Stepwise changes to a nanobody against an Erwiniaceae lysozyme

The target is a lysozyme from Erwiniaceae, possibly one domain of it: MGYGYLIRNASEFEEYKNGISVTQADSLFRKVLVMYENAVKKFVKVNLTQSQFDALTILCYNIGIGNDSRGFGGSTVVKIINGESTGNLDSAWKAWNKSQGSVSSGLMKRRETELKIYYKADYTRL

The starting nanobody, numbered sequentially along its chain: QVQLQESGGGSVQPGGSLTLSCAASGYTFSNGHMGWFRQAPGKENEGVAAIGLVGGRTTYADSVKGRFTISRDNAKDTVYLRMNSLKPEDTAIYYCASDLLVLSLSNDWAYWGQGTQVTVSS

A model of the two together, with the target as the first chain:
């Protein structure tokens, strides 16, 4: 999997190159990402491109791994990708937009960035 | 997952000082960037300060440079905001945030606390 590619190509990762080594930064991010990556592998039953996998990993990190009925694992996003629901993927993805019970403009931007990665392999932030 | 709980808010006179704390839990905390944001009534959420994983890189909004200091204690899973020379325009709800990748003062961070009120008035 291209987990190191995601870390190295995220615009925020470049801010560490002068403060800690790329190897140290990669090690730190790798320890955190592994459980979310494993959750994507567990719940998504179809082949994914690297950018699709990365986008789903970032989403899973933010909304939580959950299980078959909660969080990432129980999400409409996963169901649509698996062919278990016929809904609109963009809408299902963007529905994860609440912080503290209210719609957050920051989370909306985050979902848009994730969808750019998913569809276009475009890792730039909006 | 990651849970963030702010404390240390309160009322203070102009020129006063406060220190906010944010305790984090969840095994991803110590590897995440930490930030402080604030929202005054009727205004959009704005970034105040952010700090990198090992405390090396810090970023501050221009409006708080020289007055506010962000720091972190990774052994205690806690980030701090020391606020000196407080002004009435610093009155807001202050939120702690965490993200694995984002370090900018943009509001698209992954995890947010509940917020703590800071009021600066005579």
């Amino acid at each position: 999997m291209g987990y190191g590619y995601l870390i190295r190509n995220a615009s925020e990762f470049e801010e560490y190159k002068n403060g800690i080594s790329v190897t140290q930064a990669d090690s730190l991010f790798r320890k955190v990402l592994v459980m979310y990556e494993n959750a994507v592998k567990k719940f998504v039953k179809v082949n994914l491109t690297q950018s699709q996998f990365d986008a789903l990993t970032i989403l899973c990190y933010n909304i939580g791994i959950g299980n078959d009925s909660r969080g990432f694992g129980g999400s409409t996003v996963v169901k649509i990708i698996n062919g278990e629901s016929t809904g609109n993927l963009d809408s299902a993805w963007k529905a994860w937009n609440k912080s503290q019970g209210s719609v957050s403009s920051g989370l909306m931007k985050r979902r848009e960035t994730e969808l750019k990665i998913y569809y276009k392999a475009d890792y730039t932030r909006l | 997952q990651v849970q963030l709980q702010e404390s240390g808010g309160g009322s203070v006179q102009p020129g006063g000082s406060l220190t906010l704390s944010c305790a984090a839990s969840g095994y991803t905390f110590s590897n995440g960037h930490m930030g402080w944001f604030r929202q005054a009534p009727g205004k959009e959420n704005e970034g105040v300060a952010a700090i990198g994983l090992v405390g090396g890189r810090t970023t501050y909004a221009d409006s708080v440079k020289g007055r506010f200091t962000i720091s972190r204690d990774n052994a205690k899973d806690t980030v701090y905001l020391r606020m000196n020379s407080l002004k009435p325009e610093d009155t807001a709800i202050y939120y702690c945030a965490s993200d694995l990748l984002v370090l900018s003062l943009s509001n698209d961070w992954a995890y947010w606390g509940q917020g703590t009120q800071v009021t600066v008035s005579s």

All structures here, and all gains and losses, are computational estimates rather than measurements.

The first step, L53I/A110I, was predicted to be harmful. In CDR2, Leu53 had rested against the target's Tyr16 and Phe29, while Ala110 in CDR3 lay on target Tyr61 and Asn62, hydrogen-bonding to the latter through its backbone. The variant could not be placed reliably. A branched isoleucine may crowd the alanine's site, but either change could have been responsible.

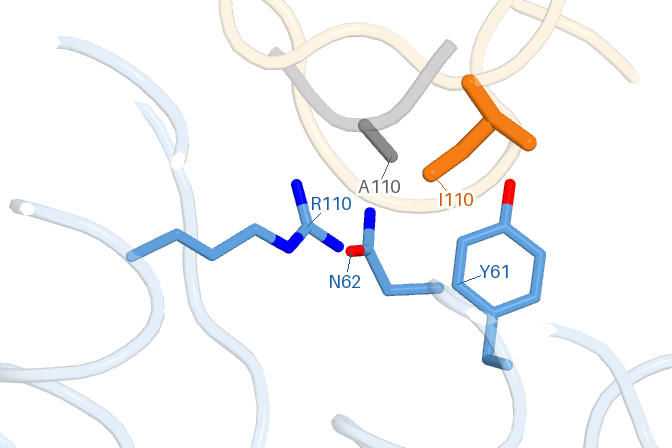
A110I beside target Tyr61, Asn62 and Arg110, with the old side chain gray, the new one orange and target residues blue. In every panel, a dashed line is a polar contact in that particular model; some don't hold up in repeat predictions, and the text doesn't count them.

The calculation disfavored R57H/N107K, so the starting design remained the running best. Arg57 in CDR2 had only grazed target Glu15, but Asn107 in CDR3 had hydrogen-bonded to target Ser105 and Lys109. No dependable binding mode emerged. Putting a lysine beside that target lysine may have replaced hydrogen bonds with repulsion.

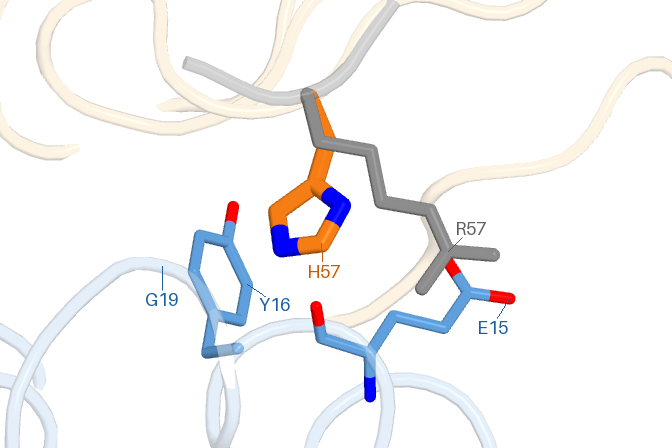
R57H near target Glu15, Tyr16 and Gly19.

H33N/R57K/Y111F was predicted to be helpful and became the running best. In CDR1, His33 had brushed target Phe29, whereas Asn33 made a hydrogen bond to target Tyr16. Lys57 settled more closely against target Glu15, an oppositely charged partner. In CDR3, Phe111 gave up the tyrosine's hydrogen bond to the backbone of target Tyr61 but still packed against Tyr61 and Asn62, suggesting that the hydroxyl was dispensable.

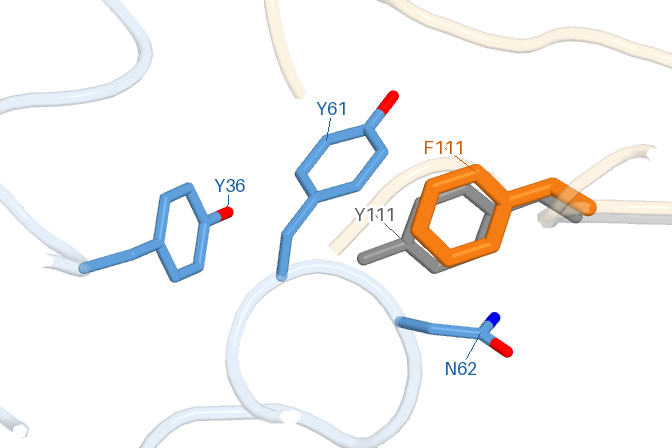
Y111F among target Tyr36, Tyr61 and Asn62.

Y27D/L100I was favored by the calculation and carried forward. Tyr27 in CDR1 had leaned on target Met35, and the aspartate found no lasting partner. In CDR3, Ile100 kept the leucine's packing against target Phe29, Val32 and Tyr61 and its backbone hydrogen bond to Tyr61, but no longer reached Leu33. The binder's Val54 also lost target Ile20. With contacts only lost, they do not explain the gain.

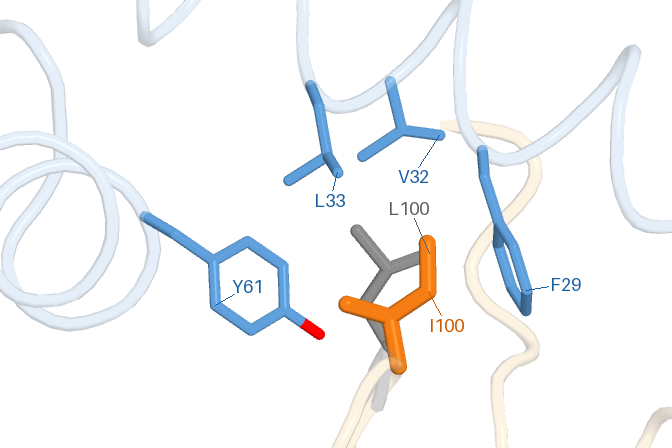
L100I with target Phe29, Val32, Leu33 and Tyr61.

T28H/F111V was predicted to be very harmful and was dropped. Thr28 in CDR1 had only skimmed target Met35 and Tyr36, while Phe111 had been seated on target Tyr61 and Asn62. The model gave no trustworthy complex. Valine is probably too short to cover the surface that the ring had, although the histidine may have contributed.

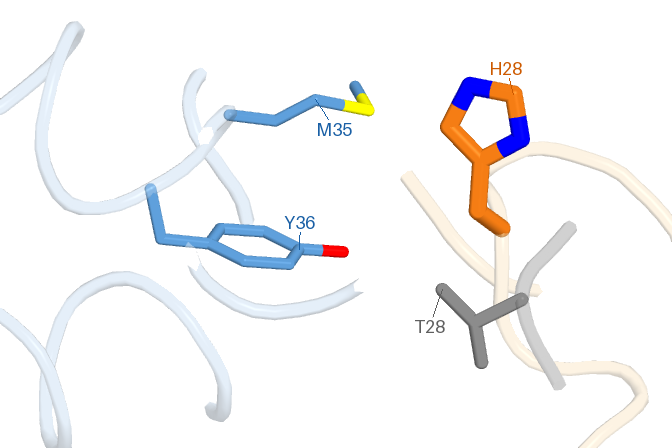
T28H near target Met35 and Tyr36.

The calculation favored F29G/V102I, and both changes were kept. The binder's Phe29, in CDR1, had made glancing contact with target Leu28 and Lys31, which glycine did not maintain. Ile102 in CDR3 touched target Arg110 as lightly as valine had. The contacts offer no clear reason for the improvement.

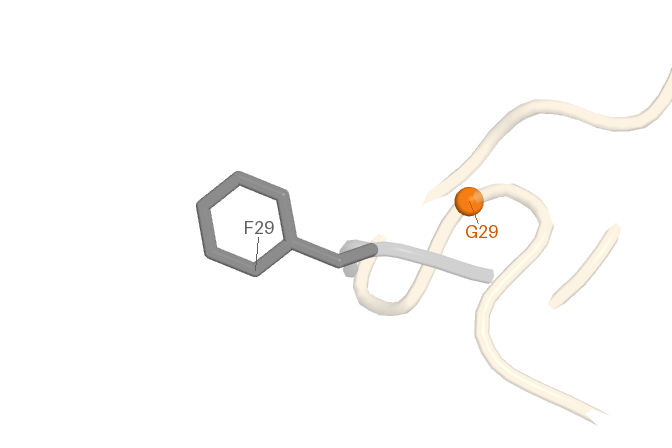
F29G, with no target residue close enough to be drawn.

L53W/S104K was predicted to be helpful, giving a new running best. Leu53 had by then been making a backbone hydrogen bond to target Glu12. Tryptophan instead spread across target Leu28, Phe29 and Val32, a hydrophobic helical face well suited to a broad ring. In CDR3, Ser104 had lacked a stable partner, and Lys104 now bonded to Glu12 through its backbone. The binder's Val54 gained packing on target Ile20 and Phe29, and Gly113 replaced Gln114 in bonding to target Gln100, while Asp108 lost its salt bridge to target Arg125. The added nonpolar packing plausibly outweighed the losses.

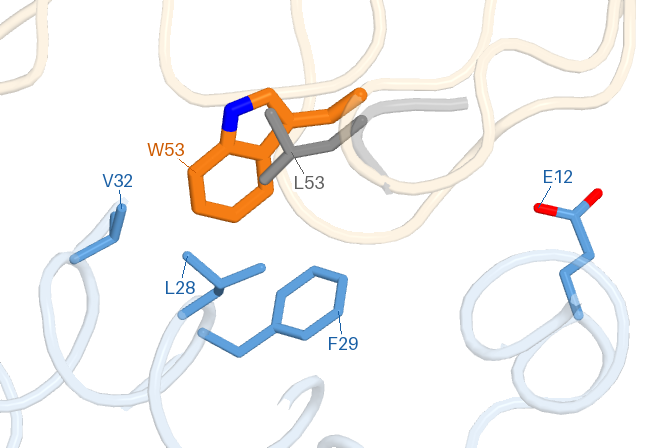
L53W with target Glu12, Leu28, Phe29 and Val32.

V54L/L101N/W109Y was strongly disfavored by the calculation and discarded. Val54 in CDR2 had nestled among target Tyr16, Ile20, Leu28 and Phe29. In CDR3, Leu101 had occupied a pocket of target Leu6, Ile58 and Leu126, with a backbone hydrogen bond to Tyr16, while Trp109 was only loosely engaged. No convincing arrangement was found. Burying a polar asparagine in that pocket was probably costly, and leucine may have overfilled the valine's site.

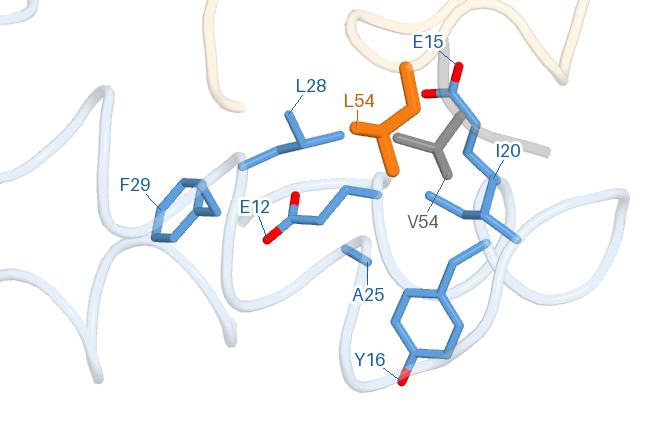
V54L surrounded by target residues including Tyr16, Ile20, Leu28 and Phe29.

D108P/A110N was predicted to be very harmful, leaving the running best unchanged. Asp108 in CDR3 had lain against target Gly106, Lys109 and Arg110, with a backbone hydrogen bond to Arg110, and Ala110 had sat against target Tyr61. The variant's placement was uncertain. Proline removes a negative charge from a basic patch, and asparagine, like isoleucine earlier, may be too large at 110.

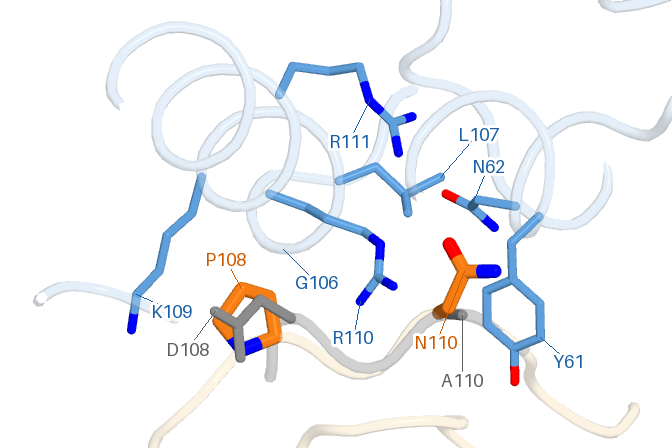
D108P/A110N near target Tyr61, Asn62, Gly106, Lys109 and Arg110.

The calculation weighed heavily against I100L/I102T/F111Y, which was set aside. Leu100 regained target Leu33, and Tyr111 recovered its hydrogen bond to the backbone of target Tyr61 but stopped packing on Asn62. Thr102 lost the isoleucine's faint contacts with target Glu12, Tyr16 and Arg110. These modest differences hardly account for so large a drop.

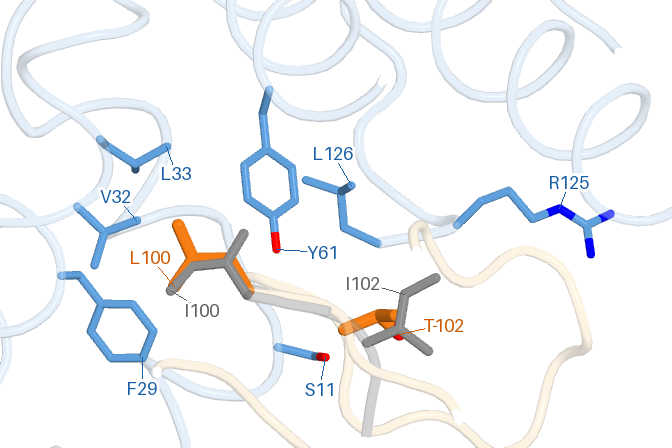
I100L/I102T with target residues including Phe29, Val32, Leu33, Tyr61 and Arg125.

D99W/I100L/L101M was also predicted to be very harmful and was not kept. Asp99 in CDR3 had formed a salt bridge with target Arg110, which tryptophan cannot make. The other changes altered both neighboring hydrophobic anchors, Ile100 on target Phe29, Val32 and Tyr61 and Leu101 in its pocket. Without a reliable complex, the lost charge pair is only a likely suspect.

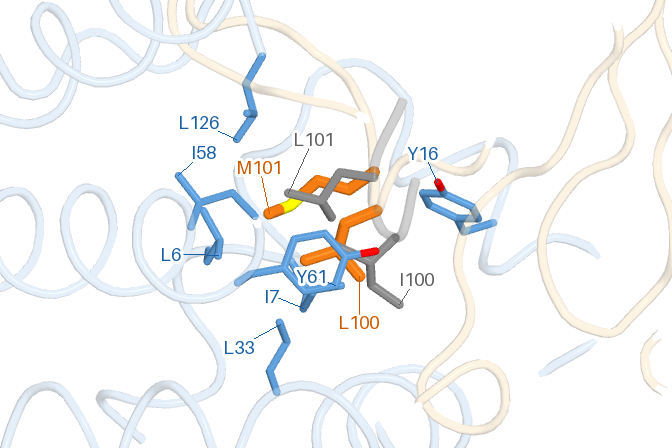
I100L/L101M among target residues including Leu6, Leu33, Ile58, Tyr61 and Leu126.

W53Y/L101Y was disfavored by the calculation, and the running best stood. Tyr53 left the helical face that tryptophan had covered and merely brushed target Tyr16. Tyr101 packed on target Phe29 and Ile58 but lost Leu6, Leu126 and the backbone bond to Tyr16. The binder's Ile102 and Asp108 picked up target Arg125, while Val54 lost target Phe29 and Gly113 lost target Gln100. Both tyrosines seemed to fit the hydrophobic sites less well than the residues they replaced.

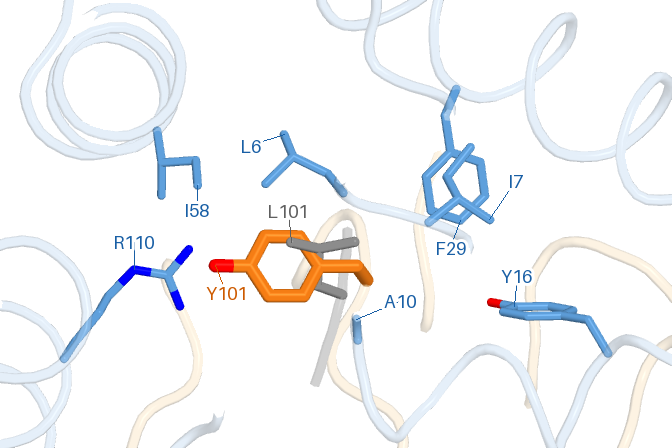
L101Y with target residues including Leu6, Tyr16, Phe29 and Ile58.

N33D/F111T was predicted to be very harmful and went no further. Asn33 had both packed on and hydrogen-bonded to target Tyr16, and aspartate would bring a charge there while removing a hydrogen-bond donor. Threonine, like valine, took away the ring that covered target Tyr61 and Asn62. Again the binder could not be confidently positioned, consistent with a need for an aromatic residue at 111.

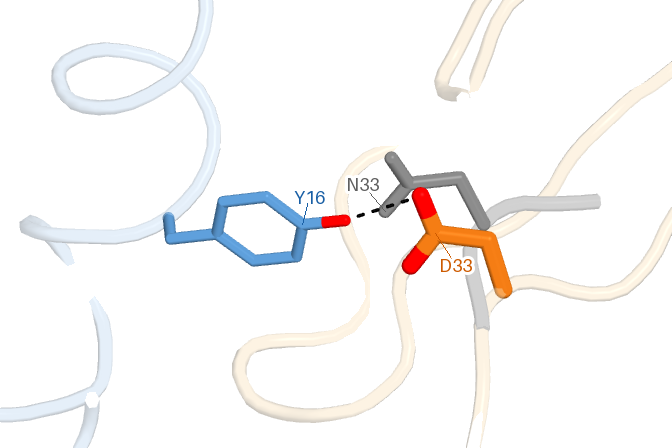
N33D beside target Tyr16.

The calculation disfavored K57L/I100L, so neither change was adopted. Leu57 still lay against target Glu15 but could not keep the salt bridge that Lys57 had by then formed. Leu100 again added target Leu33 to its contacts. The lost charge pair is a reasonable explanation, though the leucine at 100 may have shared the cost.

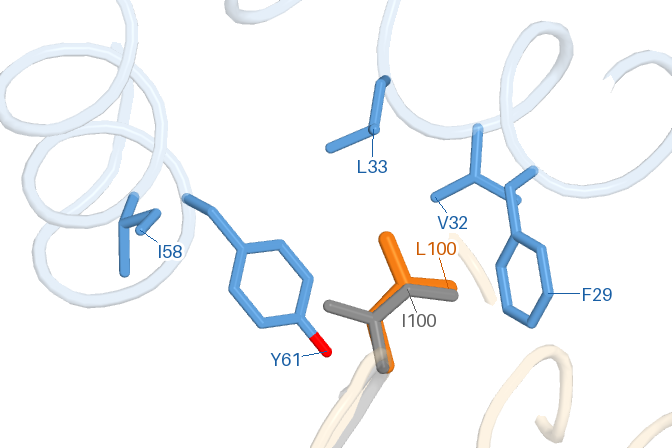
I100L with target Phe29, Val32, Leu33, Ile58 and Tyr61.

K104E/D108P was predicted to be very harmful. Glu104 lost the backbone hydrogen bond to target Glu12, perhaps through like-charge repulsion. Pro108 kept its contacts with target Lys109 and Arg110, backbone bond included, but lost Gly106 and the complementary charge. The binder's Asn107 released target Ser105, and Asn31 and Val54 lost packing. New contacts from Leu101 to target Phe29 and from Ala110 to target Arg110 apparently did not compensate.

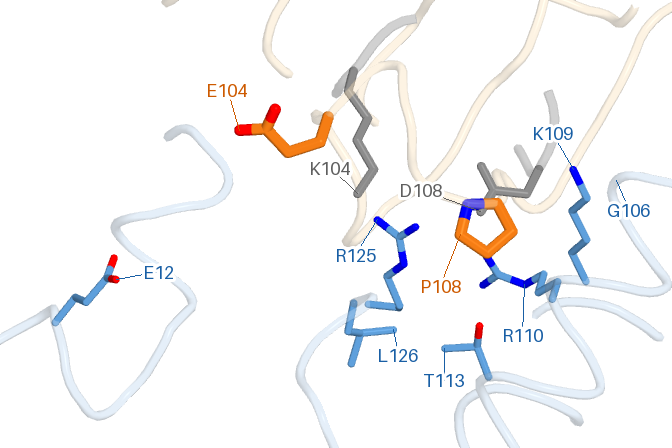
K104E/D108P near target Glu12, Gly106, Lys109 and Arg110.

The best design overall was therefore the one reached with L53W/S104K, which also carried H33N/R57K/Y111F, Y27D/L100I and F29G/V102I. The calculation favored it strongly over the start, with moderate confidence in its interface.

Its sequence: QVQLQESGGGSVQPGGSLTLSCAASGDTGSNGNMGWFRQAPGKENEGVAAIGWVGGKTTYADSVKGRFTISRDNAKDTVYLRMNSLKPEDTAIYYCASDILILKLSNDWAFWGQGTQVTVSS

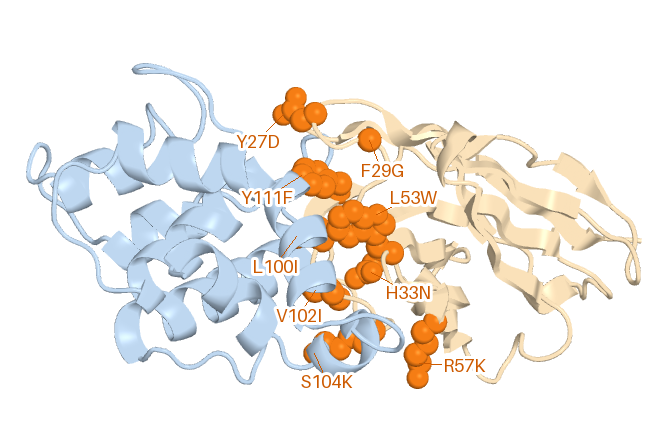
The final complex, with the target pale blue, the binder pale orange and side chains that differ from the start as orange spheres.

Although no change was tested alone, the predictions favor a well-fitted hydrophobic center. The binder's Trp53, Val54 and Ile100 cover the target surface around Phe29, Leu101 fills the pocket of target Leu6, Ile58 and Leu126, and a small Ala110 and aromatic Phe111 lie against target Tyr61. Around this they favor complementary polar groups: Asp99 and Asp108 by target Arg110, Lys57 and Lys104 by target Glu15 and Glu12, and neutral Asn33 and Asn107 bonding to target Tyr16 and Ser105. They argue against small residues at 111, larger ones at 110, replacing Leu101, proline at 108, and charges that match their neighbors on the target.